Designing a minibinder against YddE

The target is the putative isomerase YddE from Pseudomonadota.

Target sequence: MRMYQVDAFTDQLFAGNPAAVLVLEDWLPDDLMLAITQENNLAETAFVKPRPDGAWDLRWFAPAHEVNFCGHATLATAHILLTKQGAASDLVFHTRVGELKVSKEAQGYRLDIPRLVPEAVESLPNEFADIFPAPPSSIFRNFENFFVDLGSADAVRSFEPDFAAIAKLGPVGLVVTGADTEEARADFVSRYFAPGAGIPEDPVTGSIHATLVPYWAEKLGRNRLMACQASMRGGWLDCELTEKRVLLAGDAVTFMEATIFLPDTV

Starting binder sequence: GEEISPEFIRAYLRGIMSSPAVPEELREEARAIFDAMEEGVSPELVQEGYELLRNFFDSFPAEAVAKFRWY

This is the structural model for those sequences.
């Protein structure tokens, strides 16, 4: 069986967020798909199969379980379908969270996600006293994360996360973000921590941009923004705020094309 | 606009209401909102579903919510 490994949200190998991609004719048993994912030991493995209507069925697995959404693995899948499978330039994925659309750009691929309005936080979480040396003054949230504007890209890049302290937020994650200089390629930078959910720092996270893009578009007065997620691996997202959606464009690079050997179906 | 997709909310409610790891009271609340949305979507129902989802993340252990995270 053919398997690919792709670095998503980057044009450079060993950057972005890696995902495995398998293009199937029919679903494998769920326990076999989970076993393949655990063998790969990447953040996610994507499994995709064609539909009769020309769309695709897409599922994502983390080593612990199947997940409801993975932006970078969706981008990785689009890259493989368009470069290895002869797919059309506009892809529709049927997923457990509904339809996802990915289109080919001049460079890279564009994913369409919902907006998640930045919500006011009425009081600082008590746990922030152990996370930040001084109480932050610029915080907001969505359903699954707190967001802290540290005031600059330099503050984000130099931030030293205490994962044990952040894990006290439980499954709620923490995003730190800041505007970059006018001379920089990025308009804003971010880093994402969810150690309470088993992810110390995620290299590139599409979903946090559902909230970051509305926040920065308002603050910077523009609807088209370049984002950098400034993890050790780093990643780049060309973001566009539309009336109802967030569009995230990024590149992808194939690291590996492999033949894998599987046991008989159980 | 800052509208939350009804499709997004519906998918998460379906996951919550069908998960044995989720307490029955919350599953029943999710089912009630899901069923109401199937009869007719409104901004008020979408917001009610979103608030349930946020309360779920805030109130429940990491192992209960981990598979519902958006990556």
């Amino acid at each position: 069986m053919r398997m690919y490994q792709v670095d998503a949200f980057t044009d450079q190998l060993f950057a972005g967020n890696p995902a495995a991609v398998l293009v199937l004719e029919d679903w494998l048993p769920d326990d076999l798909m989970l076993a393949i994912t655990q063998e790969n030991n990447l953040a996610e493995t994507a499994f995709v199969k064609p539909r009769p209507d020309g769309a695709w069925d897409l599922r994502w697995f983390a080593p612990a379980h199947e997940v409801n959404f993975c932006g970078h693995a969706t981008l990785a899948t689009a890259h493989i379908l368009l470069t290895k499978q002869g797919a059309a330039s506009d892809l529709v994925f049927h997923t457990r969270v509904g339809e996802l659309k990915v289109s080919k750009e001049a460079q890279g691929y564009r994913l369409d996600i919902p907006r998640l309005v930045p919500e006011a936080v009425e009081s600082l979480p008590n746990e922030f006293a152990d996370i930040f040396p001084a109480p932050p003054s610029s915080i907001f949230r969505n359903f699954e994360n707190f967001f802290v504007d540290l005031g600059s890209a330099d503050a984000v890049r130099s931030f030293e996360p205490d994962f044990a302290a952040i894990a006290k937020l439980g499954p709620v994650g923490l995003v730190v973000t800041g505007a970059d200089t006018e001379e920089a390629r990025a308009d804003f930078v971010s880093r994402y921590f969810a150690p309470g959910a088993g992810i110390p720092e995620d290299p590139v996270t599409g979903s946090i941009h559902a909230t970051l893009v509305p926040y920065w578009a308002e603050k910077l007065g523009r609807n088209r923004l370049m984002a950098c997620q400034a993890s050790m691996r780093g990643g780049w997202l060309d973001c566009e705020l539309t009336e109802k959606r967030v569009l995230l464009a990024g590149d992808a690079v194939t690291f590996m094309e492999a033949t894998i050997f599987l046991p008989d179906t159980v | 606009g800052e509208e939350i997709s009804p499709e997004f909310i519906r998918a998460y409610l379906r996951g919550i209401m069908s998960s044995p790891a989720v307490p029955e009271e919350l599953r029943e609340e999710a089912r009630a909102i899901f069923d109401a949305m199937e009869e007719g979507v409104s901004p008020e129902l979408v917001q009610e579903g979103y608030e349930l989802l946020r309360n779920f993340f805030d109130s429940f252990p990491a192992e209960a919510v981990a598979k519902f995270r958006w990556y």

All structures and binding effects here are computed, not measured.

1. Problem: The starting binder, the first incumbent, takes three replacements: isoleucine 4 to leucine, alanine 11 to threonine and arginine 54 to leucine. Ile4 grazes target Arg115 and Leu116, Ala11 touches target Val97, and Arg54 forms a salt bridge with target Glu119. Is the predicted effect beneficial, detrimental or neutral? Solution: Detrimental, so the incumbent stays. Thr11 gains a hydrogen bond to target Arg96's backbone, but Leu54 loses the salt bridge, a plausible cost that this trial cannot isolate.

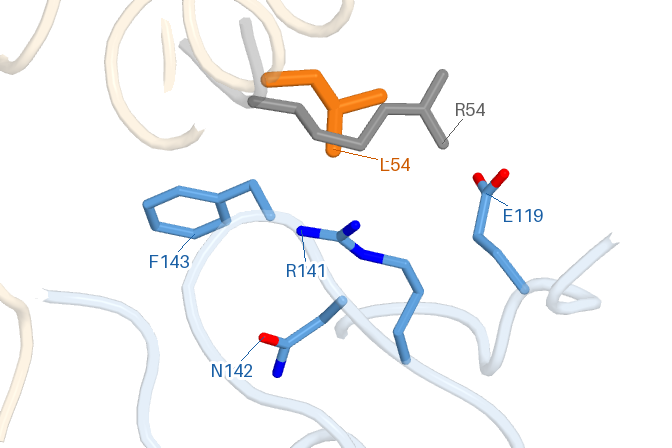
Arginine 54 to leucine near target Glu119, Arg141 and Phe143, with the old side chain gray, the new orange and target residues blue. In every panel, a dashed line is a polar contact in that particular model; only those that persist from model to model count as bonds in the text.

2. Problem: Leu53, in the binder's third helix, rests against target Phe143. What does leucine 53 to methionine do to predicted affinity? Solution: It leaves it about unchanged, and leucine stays. Methionine meets the same ring, suggesting that either hydrophobic side chain serves.

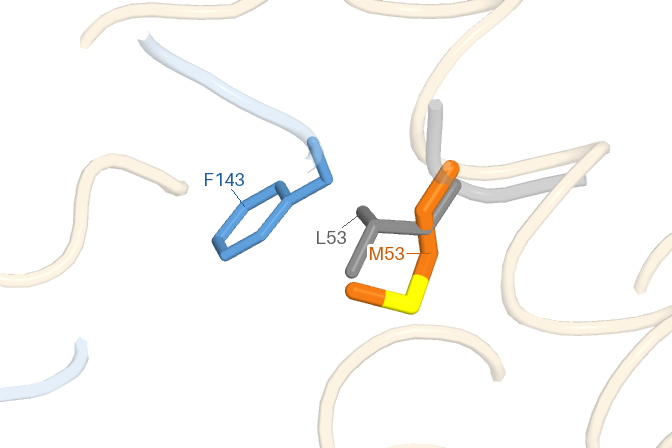
Leucine 53 to methionine beside target Phe143.

3. Problem: Asp58, on the same helix, pairs with the positive charge of target Arg141. Does aspartate 58 to glutamate help or hurt modelled binding? Solution: Neither, and aspartate stays. The salt bridge persists, apparently tolerating the longer side chain.

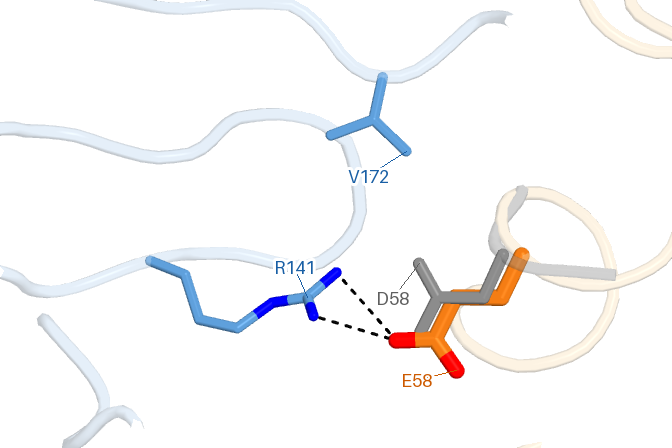
Aspartate 58 to glutamate near target Arg141 and Val172.

4. Problem: Phe8, early in the binder's first helix, touches target Phe143. Is the phenylalanine 8 to proline variant predicted to bind more tightly than the incumbent? Solution: Yes, and it becomes the incumbent. Pro8 lies against target Pro114 and Leu116. Binder Glu7 gains a salt bridge to target Arg245, and binder Tyr12 a hydrogen bond to target Glu144, though some contacts elsewhere lapse. Proline is often tolerated near a helix's start, and its compact ring may let this one settle closer.

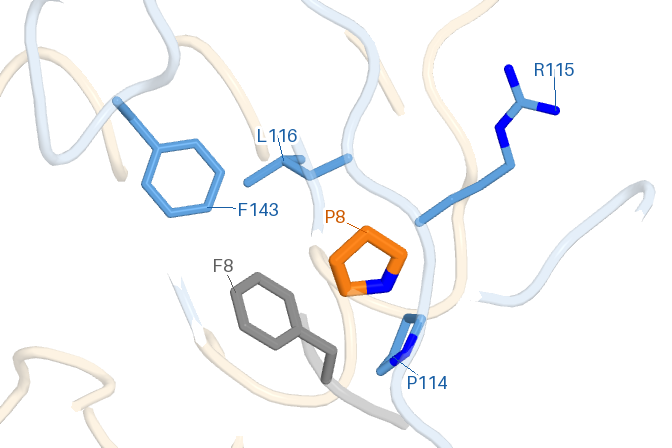
Phenylalanine 8 to proline near target Pro114, Leu116 and Phe143.

5. Problem: This trial combines phenylalanine 57 to serine, glutamate 63 to leucine and valine 65 to isoleucine. Phe57, in the third helix, contacts target Phe143 and Glu144. In the fourth, Glu63 grazes target His65 and Val65 touches target Pro171. Which label fits the prediction: beneficial, detrimental or neutral? Solution: Strongly detrimental, and none is kept. The variant cannot be placed reliably, so its contacts are unknown. Losing the aromatic ring is one possible cause.

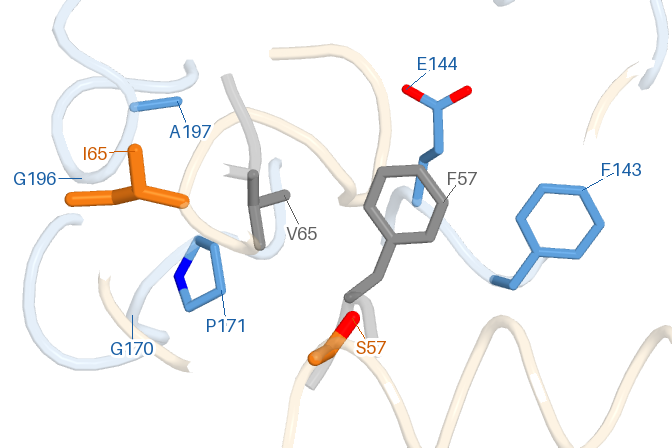
Valine 65 to isoleucine and phenylalanine 57 to serine, overlaid on the incumbent's pose near target Phe143, Glu144 and Pro171.

6. Problem: What does valine 65 to alanine alone, at the binder's contact with target Pro171, do to computed affinity? Solution: It lowers it, so valine stays. Ala65 still reaches the proline but probably covers less of its nonpolar ring. Binder Arg14 also loses contact with target Arg96.

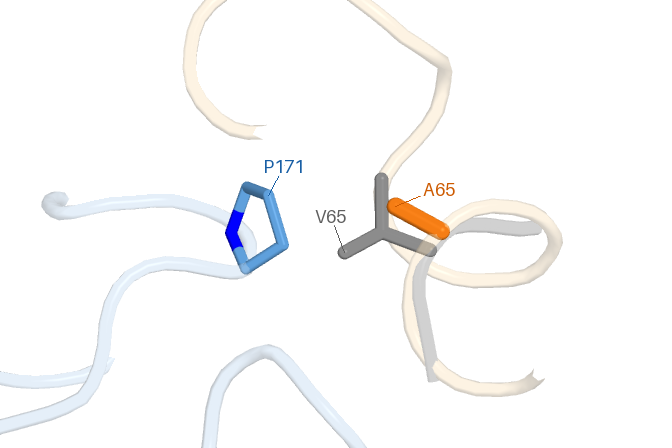
Valine 65 to alanine beside target Pro171.

7. Problem: Three binder loop residues change: isoleucine 4 to leucine, serine 5 to asparagine and tryptophan 70 to tyrosine. The first two lack lasting contacts, while Trp70 lies against target Phe69, Val97 and Pro114. Does the set help or hurt predicted binding? Solution: It helps, and all three carry forward. Leu4 skims target Val117, and Asn5 hydrogen-bonds to the backbones of target Arg115 and Lys244. Tyr70 trades target Pro114 for Asn68. The new bonds or the smaller ring could be responsible.

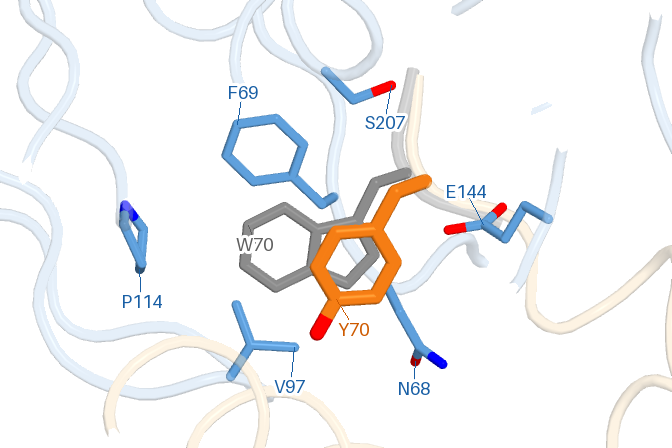
Tryptophan 70 to tyrosine among target Asn68, Phe69, Val97 and Pro114.

8. Problem: Binder Phe57 leans on target Phe143 and Glu144. With phenylalanine 57 to isoleucine, is binding expected to be tighter than the incumbent's? Solution: No, far weaker, and phenylalanine stays. Ile57 touches both residues, but binder Tyr12 loses its hydrogen bond and packing with target Glu144. A branched side chain may fill this space poorly compared with a flat ring.

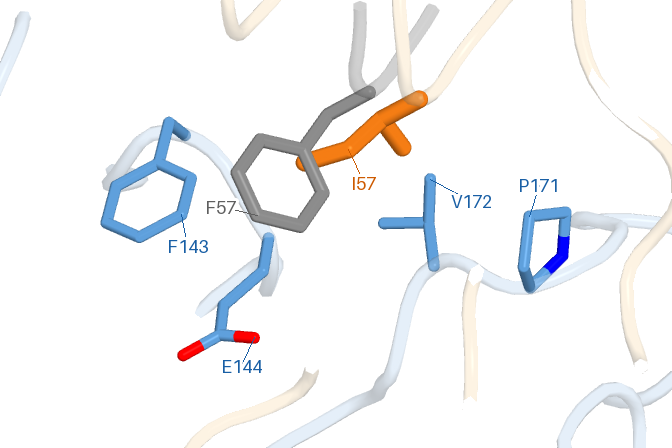
Phenylalanine 57 to isoleucine near target Phe143 and Glu144.

9. Problem: Glu7, in the binder's first helix, touches target Pro114 and Lys244 and pairs with target Arg245. Is glutamate 7 to tryptophan predicted to be beneficial, detrimental or neutral? Solution: Strongly detrimental, so glutamate stays. No trustworthy bound arrangement emerges. Tryptophan cannot form the salt bridge, and its bulk may crowd the site.

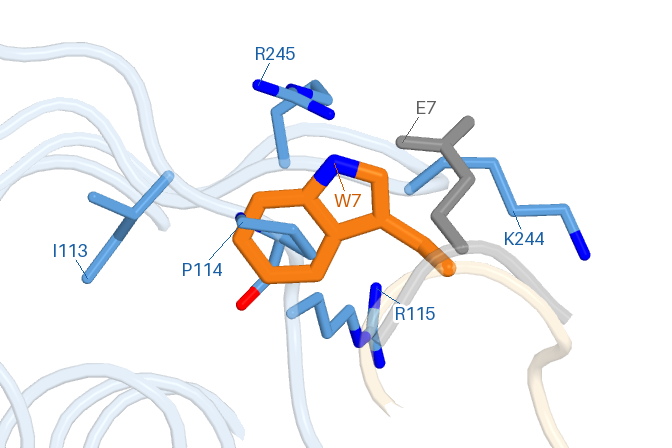
Glutamate 7 to tryptophan, overlaid on the incumbent's pose near target Pro114, Lys244 and Arg245.

10. Problem: Arg69, in the binder's tail, hydrogen-bonds to target Asn145 and Tyr192 and to the backbones of target Glu144 and Pro171. What does arginine 69 to lysine do to modelled affinity? Solution: It raises it, and lysine is adopted. Lys69 keeps those bonds, adds a salt bridge to target Glu144 and touches target Pro171 and Ala197. Its smaller charged tip probably fits this polar site better.

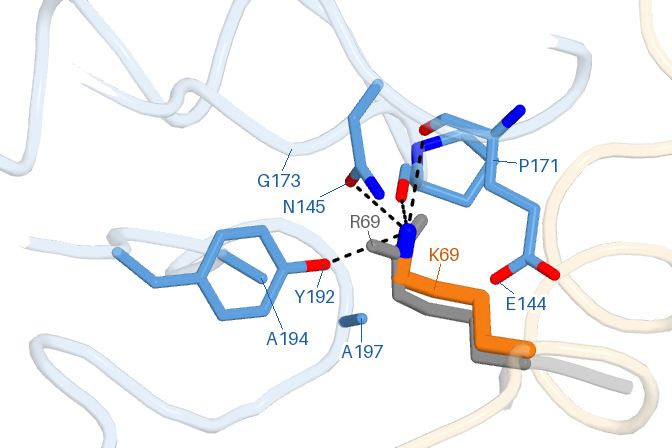
Arginine 69 to lysine among target Glu144, Asn145, Pro171 and Tyr192.

11. Problem: Glu2, in the binder's opening loop, pairs with target Arg115 and touches target Val117. Does glutamate 2 to lysine help or hurt predicted binding? Solution: Neither, and glutamate stays. Lys2 loses the salt bridge and only brushes target Val117 and Glu218. An ion pair at a presumably mobile chain end may be worth little.

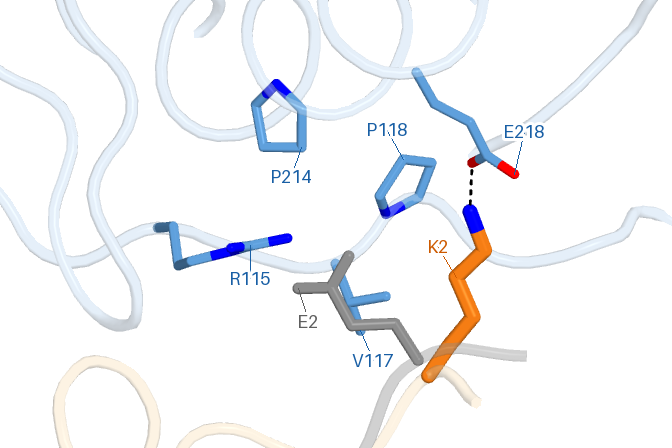
Glutamate 2 to lysine near target Arg115, Val117 and Glu218.

12. Problem: Phenylalanine 57 to leucine alters the binder's contact with target Phe143 and Glu144. Is this variant computed to bind more tightly than the incumbent? Solution: No, much less tightly, and it is dropped. Leu57 has the same partners, so contacts alone do not explain the loss. Since leucine suits helices well, the missing ring is the likelier cause.

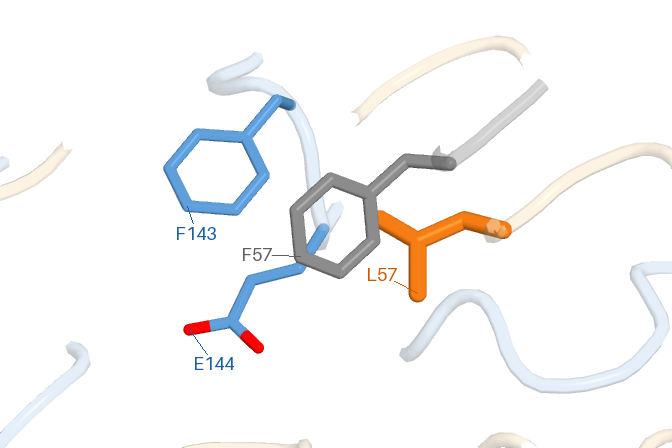
Phenylalanine 57 to leucine beside target Phe143 and Glu144.

13. Problem: Binder Tyr70 nestles against target Asn68, Phe69 and Val97, while its backbone bonds to target Glu144 and Ser207. Is the prediction for tyrosine 70 to phenylalanine beneficial, detrimental or neutral? Solution: Beneficial, giving a new incumbent. Phe70 retains those contacts, and the backbones of binder Ser18 and Phe68 gain hydrogen bonds to target Arg96 and Asn68, respectively. Removing the hydroxyl may spare the cost of burying an unpaired polar group.

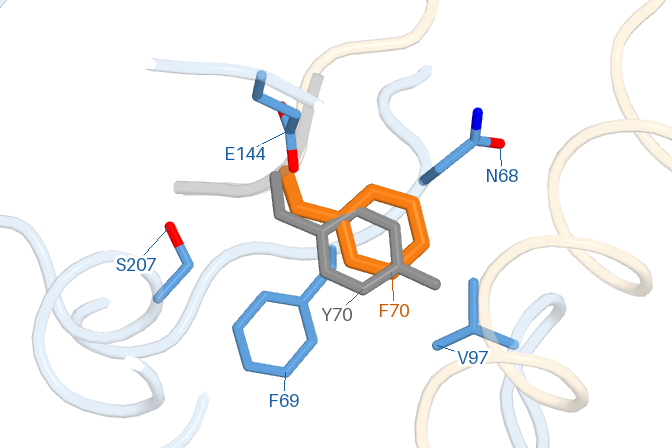
Tyrosine 70 to phenylalanine among target Asn68, Phe69 and Val97.

14. Problem: The replacements are arginine 54 to leucine, phenylalanine 60 to glycine and alanine 62 to serine. Arg54 pairs with target Glu119, loop residue Phe60 has no regular target partner, and Ala62 touches target Pro171. What happens to predicted affinity? Solution: It falls, and the incumbent stays. Leu54 loses the salt bridge, binder Tyr50 loses its hydrogen bond to the same glutamate, and Ser62 only grazes the proline. Any of these could contribute, as could a more flexible loop at Gly60.

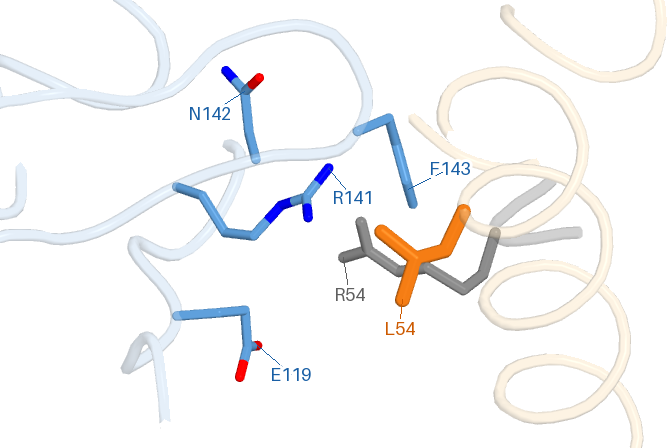
Arginine 54 to leucine near target Glu119, Arg141 and Phe143.

15. Problem: This trial joins arginine 14 to histidine, proline 20 to leucine and valine 65 to arginine. First-helix Arg14 lies against target Val97 and Gly98, loop residue Pro20 skims target Arg96, and Val65 meets target Pro171. Do they help or hurt computed binding? Solution: They hurt greatly, and none is kept. His14 gains a bond to target Arg96's backbone, but binder Ser18 loses its backbone bond to that residue, and Leu20 makes no lasting contact. Arg65 still touches the proline, where a long charged side chain may fit poorly, though the effects cannot be separated.

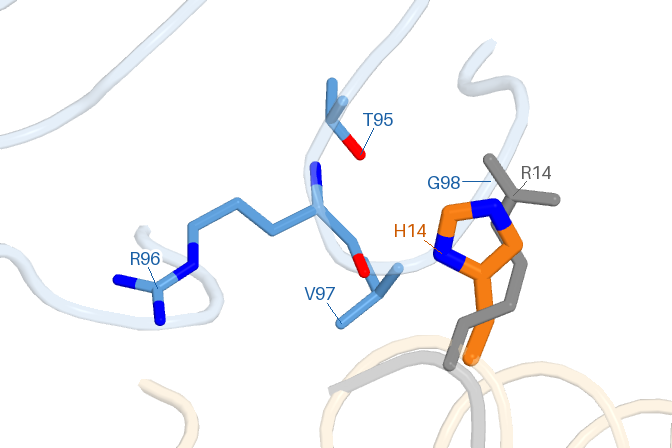
Arginine 14 to histidine near target Arg96, Val97 and Gly98.

The best design comes from trial 13 and is predicted to bind far better than the start. It carries Leu4, Asn5, Pro8, Lys69 and Phe70.

Final binder sequence: GEELNPEPIRAYLRGIMSSPAVPEELREEARAIFDAMEEGVSPELVQEGYELLRNFFDSFPAEAVAKFKFY

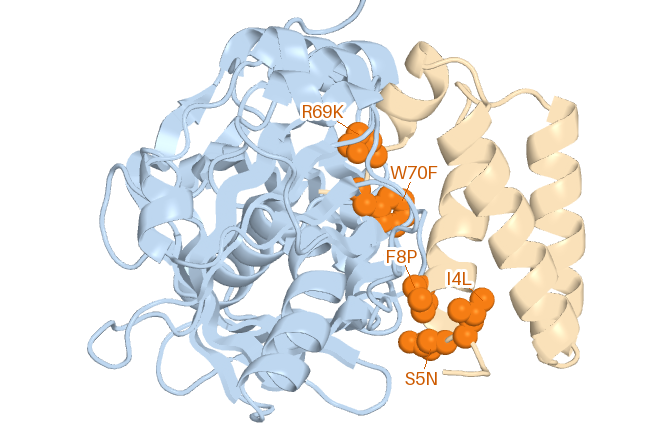
The final complex, with the target pale blue, the binder pale orange and side chains that differ from the start as orange spheres.

The predictions favor a binder that surrounds target Phe143 with nonpolar and aromatic side chains, notably phenylalanine at 57, with leucine or methionine at 53. In the binder's tail, they favor lysine at 69 for the polar site around target Glu144, and phenylalanine at 70 against target Phe69 and Val97. Near the binder's start, they favor proline at 8 against target Pro114 and Leu116, and glutamate at 7 facing target Arg245. Valine at 65 suits target Pro171. Binder Asn5 and Arg54 also look useful, though only combined replacements support them.

The predictions argue against aliphatic substitutes at binder position 57, tryptophan at 7 and alanine at 65, and more tentatively against giving up the salt bridge to target Glu119.